User: Burying a charged group costs energy, while burying an aromatic ring usually pays. One site on a methyltransferase small domain-containing protein from Triparma mixes acidic and aromatic side chains. How does a nanobody accommodate both?

Target: MPKLSPSSYALQLSAASTLTKTLRCNLPTLSHFNYIDYSNFYEPSDDTFLMCDALSLDMPSHSPKRILELGSGSGCNIVHAACLCSPESCFALDVNPLAVEATLKTWEANEIEGVEFTVHRSDLLGKGTEAWWPSIDCVIFNPPYVPTPDEEVGGEGIEASWAGGEDGRRVIDRALPDIWKLLKVGGVLYMIVVDDNKPLELINKHSEEYGVEGSVLVRRQARNEFLSVLKMVKTR

Starting nanobody: QLQLVESGGGLVQAGGSMRLSCAASRTYYLDSMGWHRQAPGKQRELVAKISTGGIYYADSVKGRFTISRDNTKNTVYLQMNSLKVEDTAVYYCAARRRRLAEDYWGQGTQVTVSS

In silico complex, binder last:
Amino acid sequence: MPKLSPSSYALQLSAASTLTKTLRCNLPTLSHFNYIDYSNFYEPSDDTFLMCDALSLDMPSHSPKRILELGSGSGCNIVHAACLCSPESCFALDVNPLAVEATLKTWEANEIEGVEFTVHRSDLLGKGTEAWWPSIDCVIFNPPYVPTPDEEVGGEGIEASWAGGEDGRRVIDRALPDIWKLLKVGGVLYMIVVDDNKPLELINKHSEEYGVEGSVLVRRQARNEFLSVLKMVKTR
Amino acid sequence: QLQLVESGGGLVQAGGSMRLSCAASRTYYLDSMGWHRQAPGKQRELVAKISTGGIYYADSVKGRFTISRDNTKNTVYLQMNSLKVEDTAVYYCAARRRRLAEDYWGQGTQVTVSS
């Protein structure tokens, strides 16, 4: 596949920005959380809401049956996908056990029926996820995308392993190869990125190495940053 | 490296006003900012927070304190009116980066309210 050119990428950014201005989806119920809860797991924010808009825009076109979210947080995105598409199965993973509990609470609060649901603690796609290879139709991934230069990396253990690195891609780069093993051919990844992550480089690297077709689906300014949802399709 | 620098603290008489400021050294990806305080012998408590979900105030300061944020300057402010002796504490600025659950903290600024 030919690489996506800078000019073609710029056209995608412009088109996605224009389209995104027309998007307003209804969110799942989140009224079961208060400010104390949000000290324990990631509070839904502009990236969470942009992902909901992306899913509403695009998921109906391919109606995935088996959906997995990495880093489910509050559960807002995986629950939105379930309500939107009524899949056969949803799977949610988060490294934070309090996020796992929060995701289950959101699933239950939205009264989803007829969908098999599994949520548990995992550091990205940990050991044992090989049982899903290659059976997942859709992956939703809101990664820790914030650049964290080496001097900003603190602590040890899981917090250090989730630091974003200079381009904010450390976790993304660790996860993507395993995501491609997880997805069926024709399967779709929706991933939040910011401009600092150099999404054109990501798209071209994974197109060349893994036969993945990537594009910018939606794009929105949030304060001083531009958020995008990439749609990446496994073609082989 | 993300640094939060508080300013504006000091000594004030009861009934007075004071404005705290907190500037972030790096600007991008700050999801929420807020103020906590710790009085002698007490646990640190959340005073006010501004995030995408809105503004929160502790009951003890509601109606007297106002939080605001200037995203172009990466600065959060706490306007404290009708100060009481029990507002005496070290006030800490806190910020959380987007997609992370951990808070970053300033060094603190002392606010002392005298009767």

Model: Single substitutions address that, each judged against the running best, initially the starting nanobody. Every structure and outcome here comes from a computed prediction, not an experiment. Numbering is sequential along each chain rather than by an antibody scheme.

User: Would Y29Q, in the binder's CDR1, be a gain or a loss for binding?

Model: A large predicted loss. Y29 lies against target V146, P147, V194 and E225, hydrogen-bonds to D196 and makes a backbone hydrogen bond with E225. The variant has no reliable pose, probably because glutamine cannot replace the broad ring and its far-reaching hydroxyl.

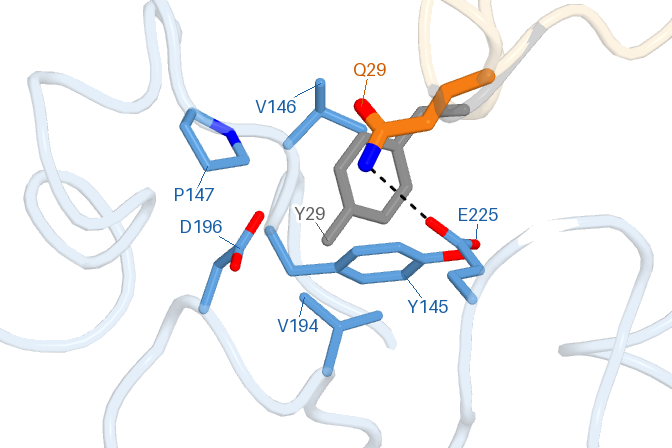
Y29Q, with the old side chain gray, the new one orange and target residues including V146, P147, V194 and D196 blue. Throughout, dashed lines are the polar contacts of just the one model drawn; some don't hold up in repeat predictions, and the text doesn't count them.

User: True or false: R96D, in CDR3, changes binding very little.

Model: False; predicted binding deteriorates sharply. R96 hydrogen-bonds to the backbone of target Y38, whereas the variant cannot be placed with confidence. Aspartate is shorter and cannot donate that bond, and its charge may suit this acidic site poorly.

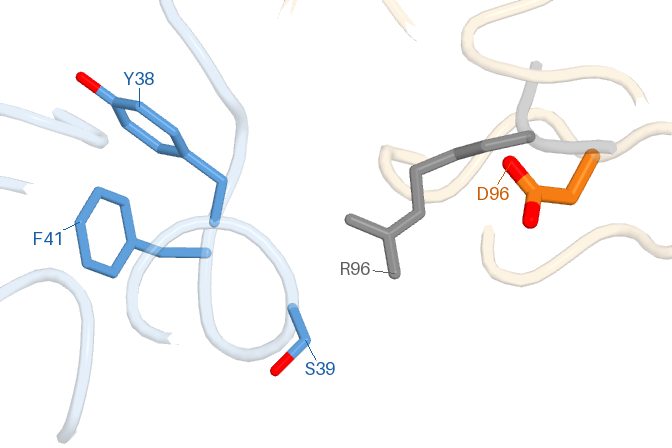
R96D beside target Y38, S39 and F41.

User: Compared with the running best, does R99Y in CDR3 improve binding?

Model: No, modelled binding declines steeply. R99 nestles against target Y42, N142, P144 and Y145 and hydrogen-bonds to the target backbone at G71 and N142. No convincing complex emerges with tyrosine, whose rigid ring presumably cannot mimic a flexible chain tipped with several donors.

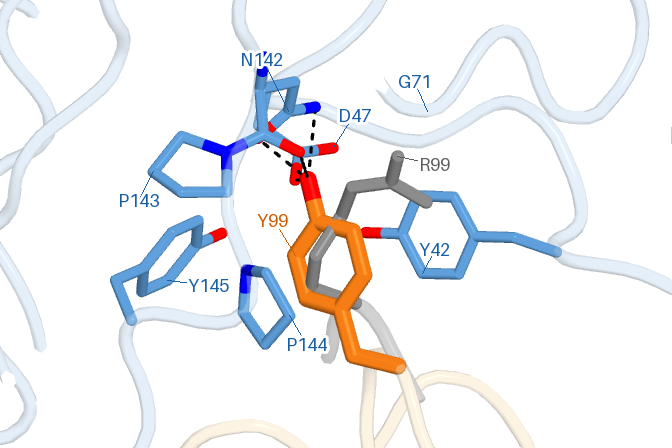
R99Y among target Y42, G71, N142, P144 and Y145.

User: How does R97N, in the same loop, affect the bound state?

Model: It is predicted to be strongly destabilised. R97 touches target V146 and forms a salt bridge with E152. Asparagine lacks both the reach and the charge, which may be why the variant's placement is uncertain.

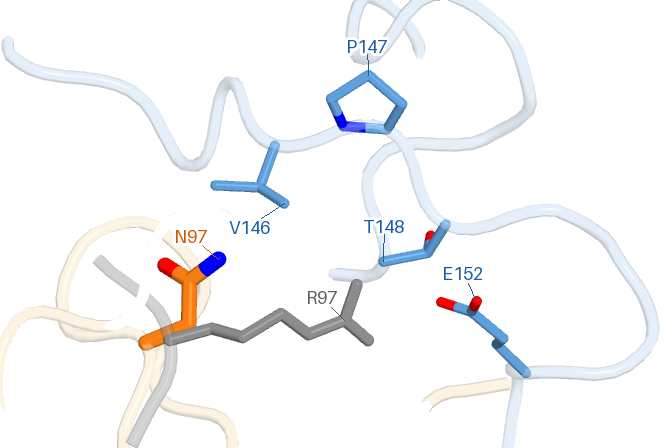
R97N laid onto the earlier design's pose, near target V146 and E152.

User: Is G53L, in CDR2, a gain or a loss?

Model: A predicted gain, and it becomes the running best. Glycine only grazes target E43, while leucine rests against Y38, E43 and F49, plausibly covering exposed aromatic surface. Elsewhere, binder D31 gains a hydrogen bond to target Y42, though binder E102 comes near the similarly charged target E159.

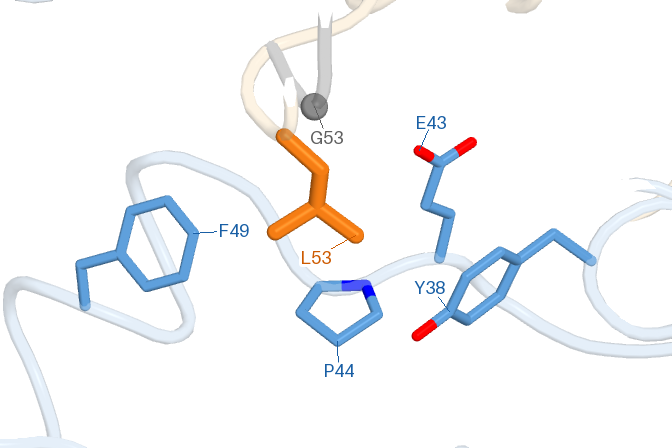
G53L with target Y38, E43, P44 and F49.

User: True or false: L53Y at that position makes little difference.

Model: False; computed binding deteriorates, so leucine stays. Tyrosine keeps contact with target E43 and F49 but loses Y38, and binder D31 loses its bond to target Y42. A branched aliphatic side chain seems to fit here better than a long, flat one.

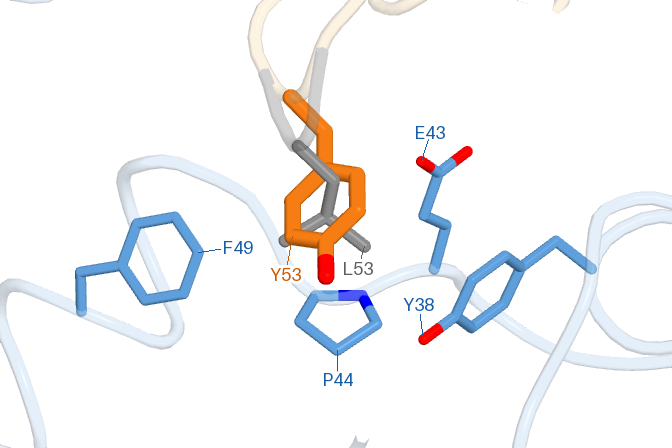
L53Y with target Y38, E43, P44 and F49.

User: Does S51Y, also in CDR2, improve on the running best?

Model: No, binding is expected to decline. Serine's hydrogen bond to target E43 gives way to ring contacts with Y35 and Y38. Target E43 also loses its salt bridge with binder K49 and its contact with binder L53, so the new packing apparently costs more than it returns.

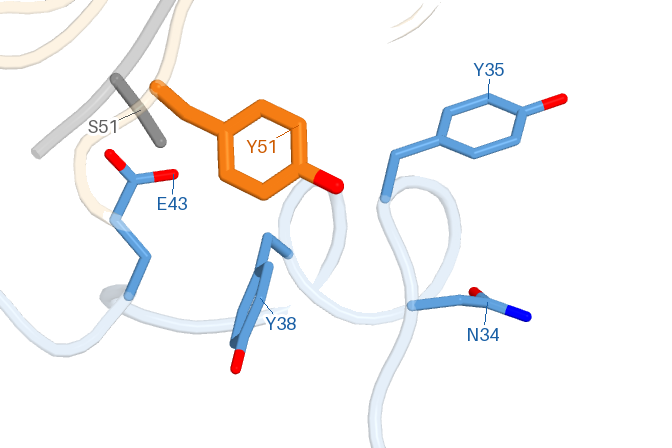
S51Y near target Y35, Y38 and E43.

User: What does S51N do to the bound state?

Model: It destabilises the modelled complex. Like serine, asparagine hydrogen-bonds to target E43. However, binder D31 and Y56 lose their bonds to target Y42 and Y35, and binder L53 leaves target Y38. New contacts, from binder Q1 to target E152 and binder T52 to target D46, do not appear to compensate. Both substitutions suggest that this position prefers a small side chain.

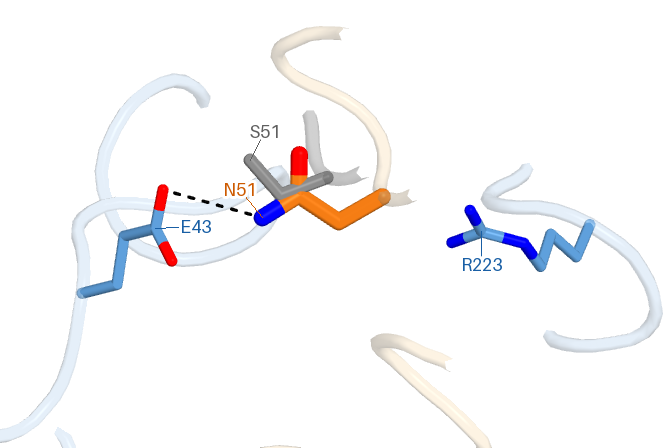
S51N with target E43 and R223.

User: Would Y56E, further along CDR2, be a gain or a loss?

Model: A predicted loss. Y56 both leans on and hydrogen-bonds to target Y35. Glutamate keeps the contact without the bond, while binder T27 gains a backbone hydrogen bond with target N224. A carboxylate is probably a poorer neighbour for that ring than another tyrosine.

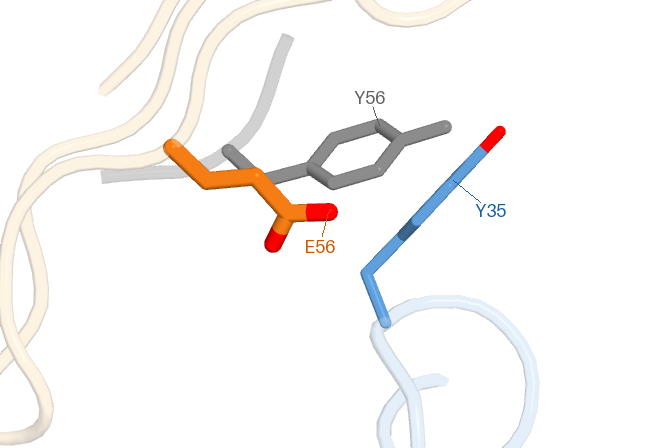
Y56E beside target Y35.

User: True or false: R98E, in CDR3, leaves binding much as it is.

Model: False; predicted binding deteriorates greatly. In the running best, R98 lies along target Y42, D47, Y145 and L227 and forms a salt bridge with E225. The variant has no dependable pose, plausibly because a negative charge would be repelled by those two acids.

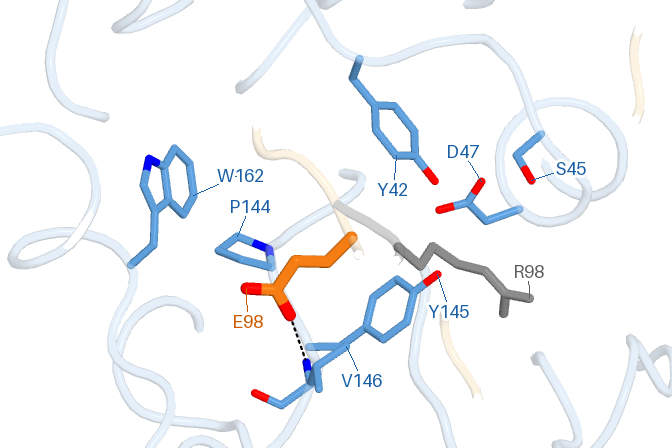
R98E among target Y42, D47 and Y145.

User: Does L100W, in the same loop, bind better than the running best?

Model: No, computed binding is on a par, and leucine stays. L100 merely brushes target Y42, whereas tryptophan reaches T148, W162 and A163. Binder E102 moves away from target E159, but binder Y56 loses its hydrogen bond to target Y35. These changes may cancel out.

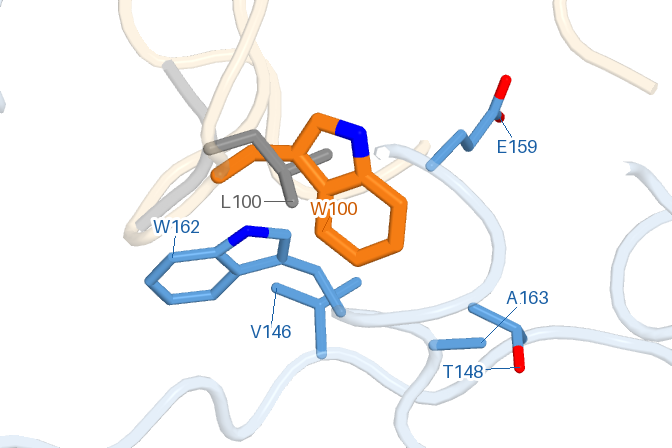
L100W near target T148, W162 and A163.

User: How would you characterise the impact of T27Q, in CDR1, on the bound state?

Model: Its predicted stability is essentially unaltered, so threonine stays. T27 touches target N224, and Q27 makes a backbone hydrogen bond with that same residue. The longer side chain seems to add little.

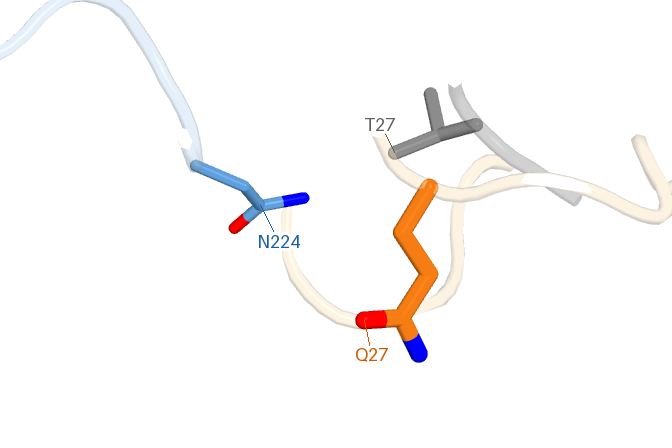
T27Q beside target N224.

User: Is R97D, in CDR3, a gain or a loss?

Model: A large predicted loss. Arginine contacts target V146 and pairs with E152, while aspartate yields no trustworthy pose. Repulsion may contribute, but neutral asparagine also fares badly, so losing the long, positive side chain is the likelier shared cause.

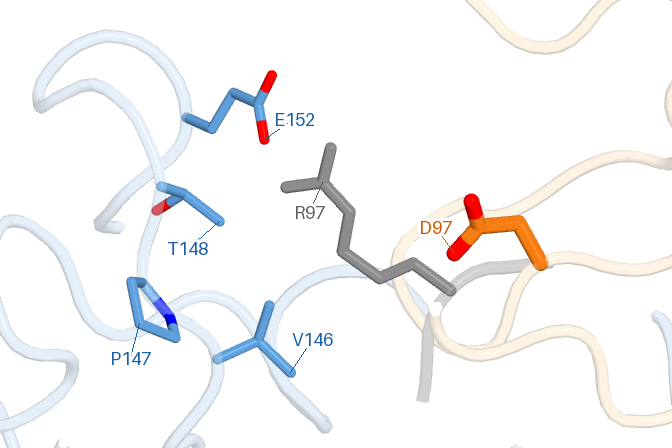
R97D near target V146, P147, T148 and E152.

User: True or false: T52S, in CDR2, changes binding very little.

Model: False; modelled binding improves, and S52 joins L53 in the running best. Threonine touches target S45 and hydrogen-bonds to the P44 backbone. Serine touches target S45 and F49, with hydrogen bonds to S45 and the D46 backbone. Dropping the methyl may let the hydroxyl settle more comfortably.

Nearby, binder L53 gains contact with target P44, and binder N71 gains a backbone hydrogen bond with target N224. Binder D31 takes over from L30 in making a backbone hydrogen bond with target R223, but loses its bond to target Y42.

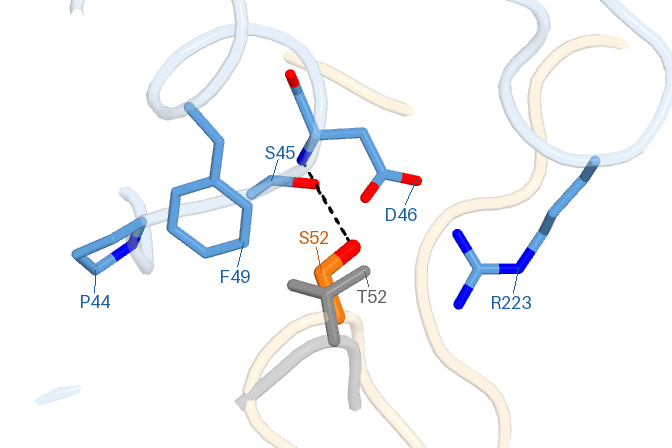
T52S among target P44, S45, D46 and F49.

User: Compared with the running best, does A101I in CDR3 improve binding?

Model: Yes, predicted binding improves, and the substitution is kept. Alanine has no consistent target contact, whereas isoleucine meets target F41 and Y42, probably shielding their rings from water. Binder R99 also gains a salt bridge with target D47 and a hydrogen bond to the target's P143 backbone, while binder R98 loses a salt bridge with target D46.

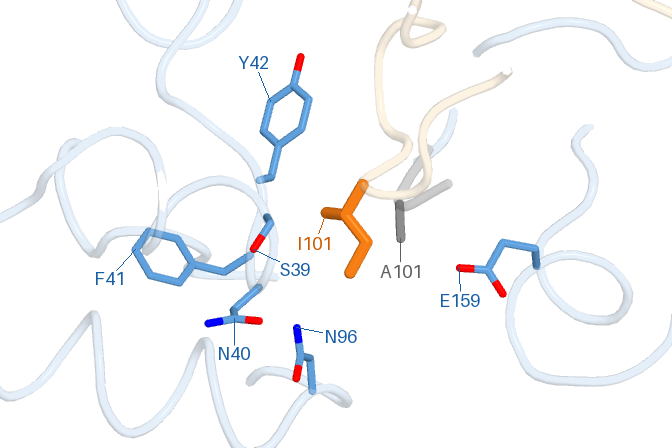
A101I near target N40, F41 and Y42.

User: Which variant ranks highest overall?

Model: The one combining T52S, G53L and A101I. Its interface is confidently modelled, and its predicted binding is far better than the starting nanobody's.

Its sequence: QLQLVESGGGLVQAGGSMRLSCAASRTYYLDSMGWHRQAPGKQRELVAKISSLGIYYADSVKGRFTISRDNTKNTVYLQMNSLKVEDTAVYYCAARRRRLIEDYWGQGTQVTVSS

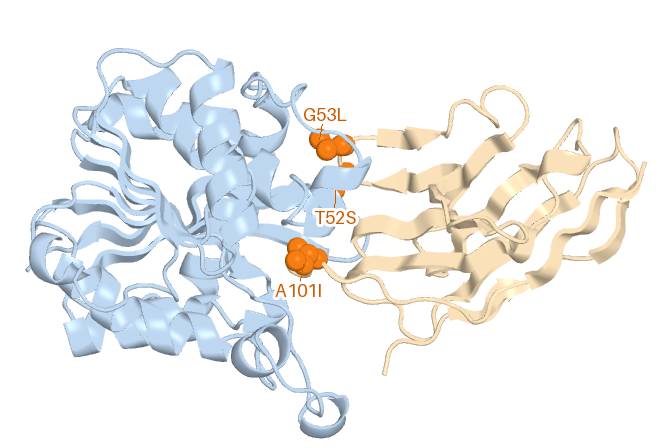
The whole final complex, with the target pale blue, the binder pale orange and side chains that differ from the start as orange spheres.

User: What does this target want from a binder?

Model: The predictions favor arginines at binder positions 96 to 99, which reach target backbone groups and the acids D47, E152 and E225. They also favor tyrosine at binder position 29, against target V146, P147 and V194. Every substitution tried at these positions brings a large predicted loss.

Around that core, they favor branched hydrophobic side chains at binder positions 53 and 101 against the target's aromatic rings, small hydroxyl-bearing serines at 51 and 52, and tyrosine at 56. The substitutions tried at 27 and 100 make little difference. The predictions argue against acids in the arginine stretch or at 56, larger side chains at 51, and tyrosine in place of leucine at 53.